# Antibody variants against a heme-degrading monooxygenase

The target is the heme-degrading monooxygenase of Shouchella clausii: MVIVANKTLIRKGEGHKLVKRFDKIGKIEMQKGFLGLEVLVNAKEKEVDEVTISTRWETKADFHAWTKSEAFREAHSGRNARPDYILGNEIEFYDVEVVRMPIAQAQ

The starting Fv, with heavy (HC) and light (LC) chains each numbered sequentially: VH: QVQLVQSGAEVKKPGASVKVSCKASGYTSTVFQTHWVRQAPGQGLEWMGRIYFLRGDTKYAPRLQDRVTMTRDTSTSTVYMELSSLRSEDTAVYYCARLEGITKLYWGQGTTVTVSS VL: DVVMTQSPLSLPVTLGQPASISCKSSQSLPYYDIGNYLNWFQQRPGQSPRRLIYEASKRASGVPDRFSGSGSGTDFTLKISRVEAEDVGVYYCMQSFMFPYTFGQGTRLEIK

Predicted structure:
Amino acid sequence: MVIVANKTLIRKGEGHKLVKRFDKIGKIEMQKGFLGLEVLVNAKEKEVDEVTISTRWETKADFHAWTKSEAFREAHSGRNARPDYILGNEIEFYDVEVVRMPIAQAQ
Amino acid sequence: QVQLVQSGAEVKKPGASVKVSCKASGYTSTVFQTHWVRQAPGQGLEWMGRIYFLRGDTKYAPRLQDRVTMTRDTSTSTVYMELSSLRSEDTAVYYCARLEGITKLYWGQGTTVTVSS
Amino acid sequence: DVVMTQSPLSLPVTLGQPASISCKSSQSLPYYDIGNYLNWFQQRPGQSPRRLIYEASKRASGVPDRFSGSGSGTDFTLKISRVEAEDVGVYYCMQSFMFPYTFGQGTRLEIK
């Protein structure tokens, strides 16, 4: 399992605009090996907003297949003007070595 | 308009350290990254790492992470790169490159570091 | 590490003729969320590098329109439609998708 995190720096006070763009289900939810998407906000910065788009995948190969797909091209070609509130970004990859899940409780 | 001025050329012996400065002149933002890129004589470009000026957080190339330190001085708008335990293969021109947003990239003039016994 | 492979490594060109430089990455460089992570740099003799192209195909400010970038995935191309004397130098592709960031070996462009 891998996590692909896009850490994005945004003009102070405008981070909600990026959050809103991900508030709808897209074609990524139907992709092979997709395990979830989370939008993370770190509001500690004084001069910028920080918003991270984190996706989880069964394998690194599943993520790369998504990036080559028609659904990916569609998502990026039709609405893809870079918003002027985005000041920069970096992508980080994490190998997930351990997962611990809650235990179903007996009622 | 931003111009980057780096500190002058250095000659060092093996095992020493070098600290190169990169100072912006003109109007500047605090929301930027500085990348360091080096070039050995007759060779290509090698990315060394970057520092965010605002928080001072760093990412280093794994080959150098044990020997490189990047810092900044917010009062003088200056970024520093220090490379320790110098070897002859560290002989290179060291460039700072300042990225403001995604579209604005500025380069320093380069600093020649020569490591010889 | 993502390996960036350029061809040719040496490119003699007649003045006024087109030039084309290929860059291949060992891993796909997608247009992910907000951009493509392929850049092209020019280094003239004795000078600092300067960026020509960012996001695979977007010209940096002040770069003449005779320079164009194209490609996606693993295959990228820099084209100069009509080579001028000031275009002599070394051209590098660079990926900024995954740490550590990596450059191609460079392509030396020379006038015949």

Every structure and binding outcome here is computed rather than measured.

## HC CDR2 and the LC loops

Trial 1 changes Y to R at HC position 52, where the ring rests against target L9 and E90. Predicted binding is about the same, so the start remains the current lead. The arginine gives up that packing and sits near the like charge of target K7, while HC G101 gains a backbone hydrogen bond to target L87, which may compensate.

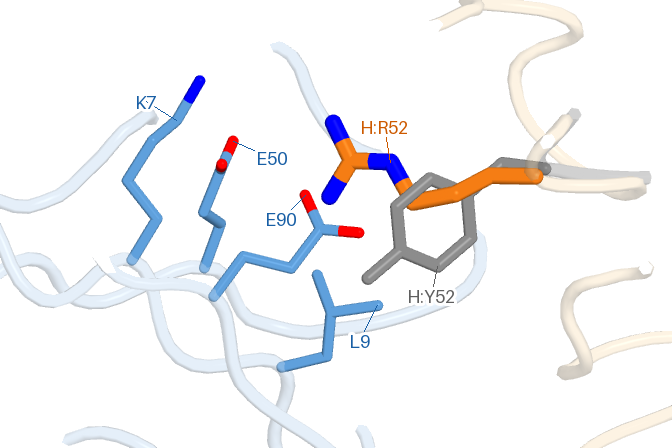
Y to R at HC 52 near target K7, L9, E50 and E90, with the old side chain gray, the new one orange and target residues blue. Here and below, any dashes link polar atoms that lie close in one sampled model; the text counts only contacts that most of the models share.

In trial 2, the edit is I to V at LC position 34, which contacts target I86 and N89. It is predicted to be tolerated, without gain, and is not kept. Valine retains both neighbors and adds target R82, so the extra methyl group seems dispensable.

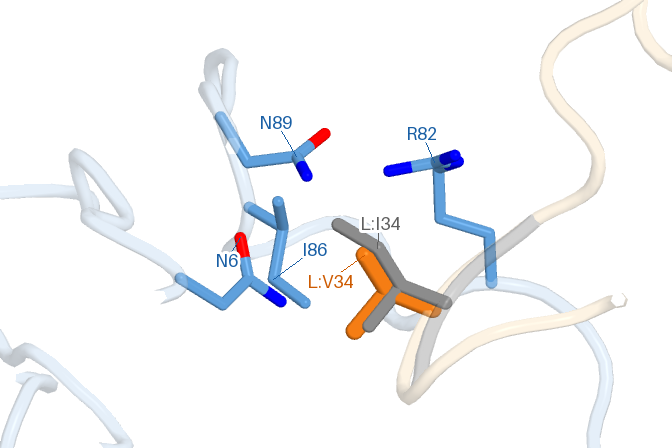
I to V at LC 34, with target N6, R82, I86 and N89.

Trial 3 pairs R to S at HC position 55 with Y to K at LC position 101. The arginine forms salt bridges with target E45 and E50; the tyrosine only grazes target E90. This variant is expected to be a weaker binder and is dropped. The model cannot place it reliably, so contacts do not tell us which edit is responsible.

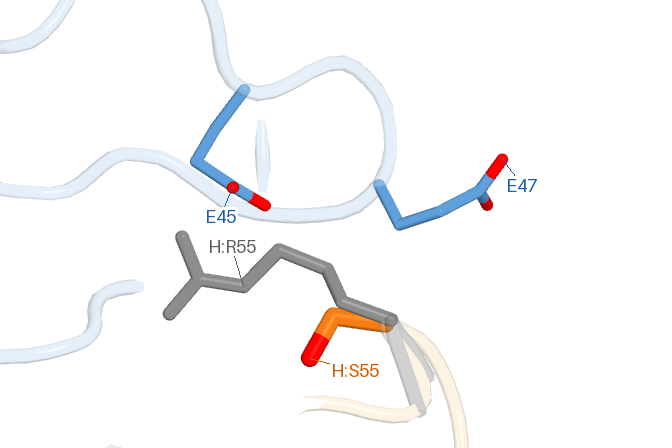
R to S at HC 55 near target E45 and E47, with the old binder superimposed on the new pose.

## The CDR1 loops

Trial 4 changes Y to L at LC position 32, which lies against target V4, N6 and I91. Expected binding hardly moves, and the current lead stands. Leucine contacts target F72 instead, and hydrogen bonds are gained and lost elsewhere, apparently an even trade.

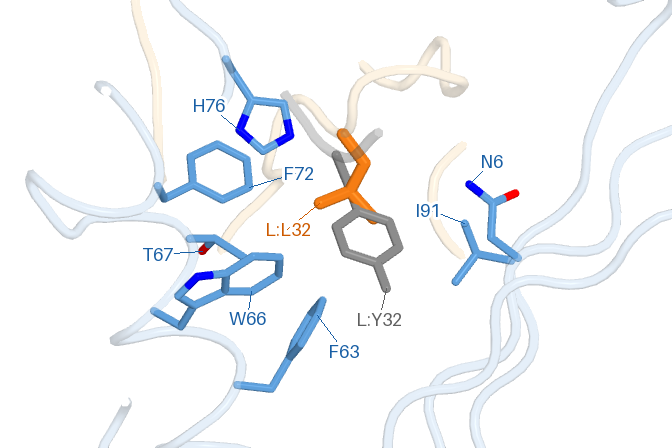
Y to L at LC 32, among target residues including N6, F72 and I91.

Trial 5 combines P to A at LC position 30 with D to I at LC position 33. The proline sits on target T67 and F72, and the aspartate hydrogen-bonds to target N6. Together the edits are predicted to be damaging, and neither is kept. No dependable pose emerges, leaving the structural cause open.

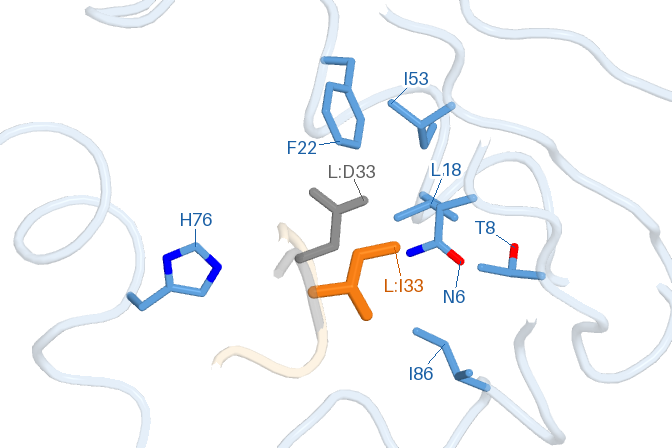
D to I at LC 33, with target residues including N6, L18, F22 and I53.

Trial 6 again makes D to I at LC position 33, replacing the partner of target N6, now with Q to Y at HC position 33, where glutamine scarcely reaches target E90. The variant is predicted to bind more tightly and becomes the current lead. The tyrosine packs against target L9 and E90. The isoleucine meets target N6 and I53, and its backbone hydrogen-bonds to target H76. Both plausibly bury more nonpolar surface, but this comparison cannot divide the credit.

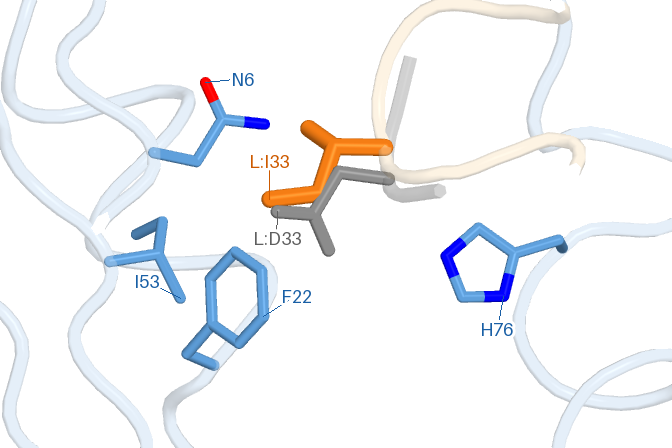
D to I at LC 33, beside target N6, F22, I53 and H76.

## The HC loops around target E45 and L87

Trial 7 makes V to K at HC position 31, which touches target V48, and R to K at HC position 55, which pairs with target E45 and E50. By the model, the result is less likely to bind, and it is set aside. There is no trustworthy pose to inspect. A charge against nonpolar target V48 could be costly, though that edit is not isolated.

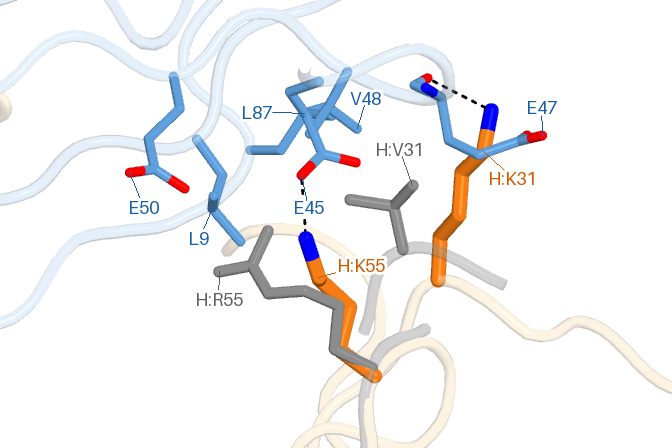
V to K at HC 31 and R to K at HC 55, with target residues including E45, V48 and E50.

Trial 8 changes R to N at HC position 55, removing the same salt-bridging group, and G to D at HC position 101, whose backbone bonds to that of target L87. The pair is predicted to be tolerated, and the current lead stays. Asparagine makes no lasting target contact. Aspartate leans on target L87, and the backbone bond passes to HC I102. Either the salt bridges are dispensable or the second edit offsets their loss.

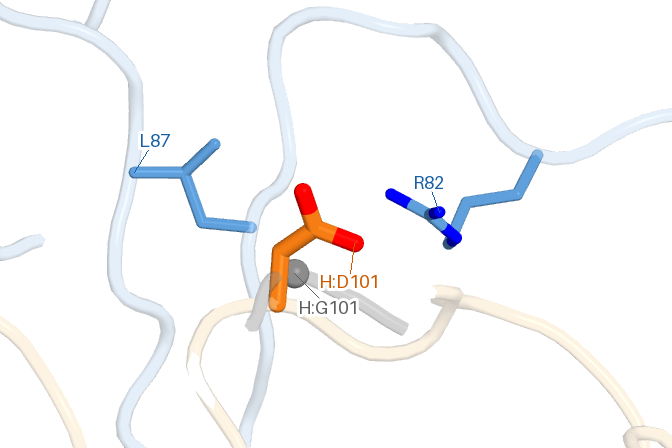
G to D at HC 101, near target R82 and L87.

Trial 9 makes only G to V at HC position 101, again the backbone partner of target L87. This is expected to be a slightly stronger binder and is carried forward. Valine packs against target L87 while HC I102 takes over the backbone bond, so the small gain may come from added nonpolar contact.

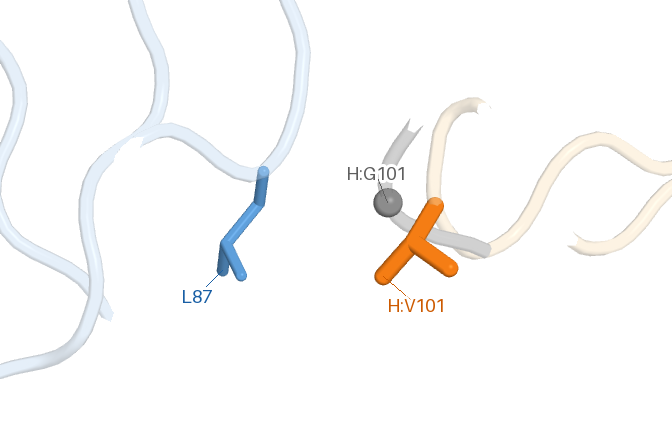
G to V at HC 101, next to target L87.

## LC CDR1 and the target's aromatic residues

Trial 10 changes V back to G at HC position 101, removing the side chain on target L87, and P to A at LC position 30, removing the ring on target T67 and F72. The combination is predicted to be advantageous and becomes the current lead. Glycine recovers its backbone bond. Alanine only brushes the proline's partners, but LC Y31 gains packing with target V4 and F63 and a hydrogen bond to target T55.

Only the alanine separates this design from that of trial 6, suggesting that losing proline lets the loop settle better. Likewise, only HC Y33 separates it from the trial 5 variant, so that tyrosine appears important in this setting.

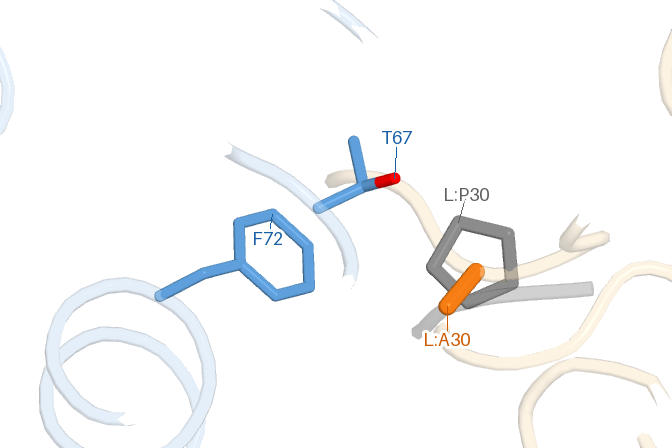
P to A at LC 30, with target T67 and F72.

Trial 11 revisits Y to L at LC position 32, which now contacts target F22 and H76 and bonds through its backbone to target N6. Predicted binding is essentially unchanged, so tyrosine stays. Leucine holds target N6 and F22 and exchanges target H76 for I53 and W66. An aliphatic side chain seems to serve about as well as the ring.

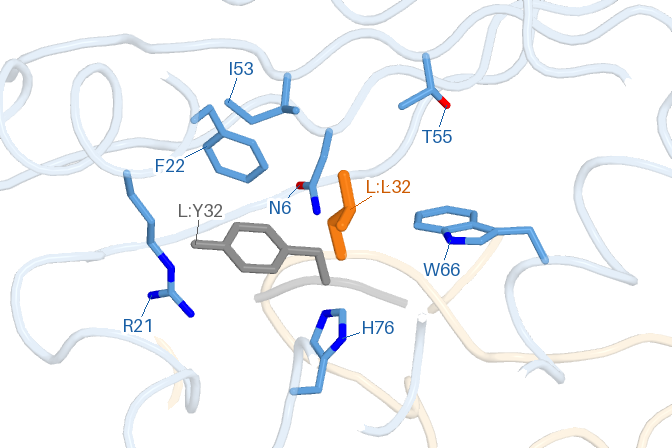
Y to L at LC 32, among target residues including F22, I53, W66 and H76.

In trial 12, the edit is A to V at LC position 30, where alanine hardly reaches target T67 and F72. The design is predicted to bind slightly more tightly and takes over as the current lead. Valine packs against target F72, probably restoring contact without proline's backbone constraint.

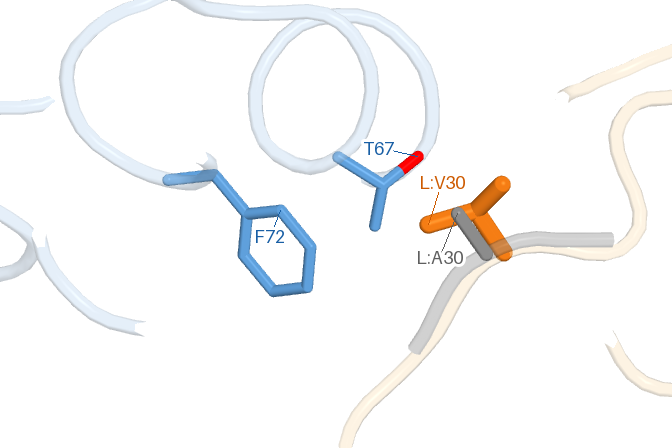
A to V at LC 30, beside target T67 and F72.

Trial 13 combines Y to I at LC position 32 with F to L at LC position 97. The tyrosine contacts target N6, F22, F72 and H76, while the phenylalanine lies against target F63, I91 and F93. This variant is predicted to bind more weakly and is discarded. Isoleucine keeps the tyrosine's partners and adds target I53, but leucine only skims target I91 and F93. Lost aromatic packing at LC 97 is the likelier cause, although neither edit is tested alone.

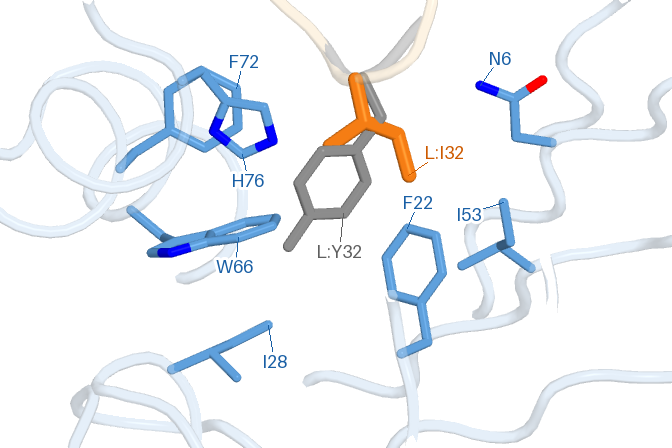
Y to I at LC 32, with target residues including N6, F22, I53, F72 and H76.

Trial 14 pairs Y to I at LC position 32, starting from those same contacts, with Y to G at LC position 31, whose ring touches target V4, N6, F63, T67, F72 and I91. The pair is predicted to be slightly advantageous, and both edits are kept. Glycine makes almost no contact, but isoleucine nestles among target N6, F22, I53, W66, F72 and H76, its backbone bonding to the histidine. LC S28, V30 and I33 also gain contacts. Glycine may give the loop room to reseat, though the gain belongs to the pair.

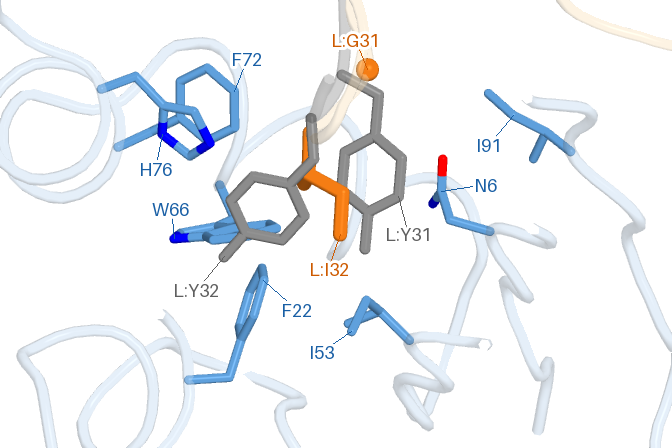
Y to I at LC 32 and Y to G at LC 31, with target N6, F22, I53, W66, F72, H76 and I91.

## The interface as a whole

The best design is that of trial 14, expected to be a far stronger binder than the start. It carries HC Y33 and LC V30, G31, I32 and I33: VH: QVQLVQSGAEVKKPGASVKVSCKASGYTSTVFYTHWVRQAPGQGLEWMGRIYFLRGDTKYAPRLQDRVTMTRDTSTSTVYMELSSLRSEDTAVYYCARLEGITKLYWGQGTTVTVSS VL: DVVMTQSPLSLPVTLGQPASISCKSSQSLVGIIIGNYLNWFQQRPGQSPRRLIYEASKRASGVPDRFSGSGSGTDFTLKISRVEAEDVGVYYCMQSFMFPYTFGQGTRLEIK

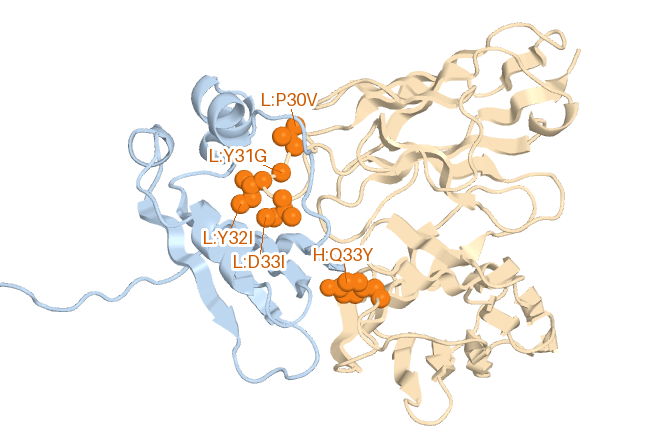
The final complex, with the target pale blue, the binder pale orange and side chains that differ from the start as orange spheres.

The predictions favor branched nonpolar side chains in LC CDR1: V30 on target T67 and F72, I32 among target F22, I53 and W66, and I33 by target N6 and L18. LC 31 can be small, at least beside LC I32. They also favor aromatic rings on the target's strands, with HC Y33 on target L9 and E90, and LC F97 on target I91 and F93.

Around this packing, HC CDR3 pairs with the backbone of target L87. HC R50, R55 and K59 meet target E90, E45 and E92 respectively, and LC E55 meets target R82. Of these charged binder residues only HC R55 is varied, and it is not always needed.

On the evidence of paired edits, the predictions caution against shrinking LC F97, placing lysine at HC 31 or LC 101 while replacing HC R55, and combining LC A30 and I33 without HC Y33.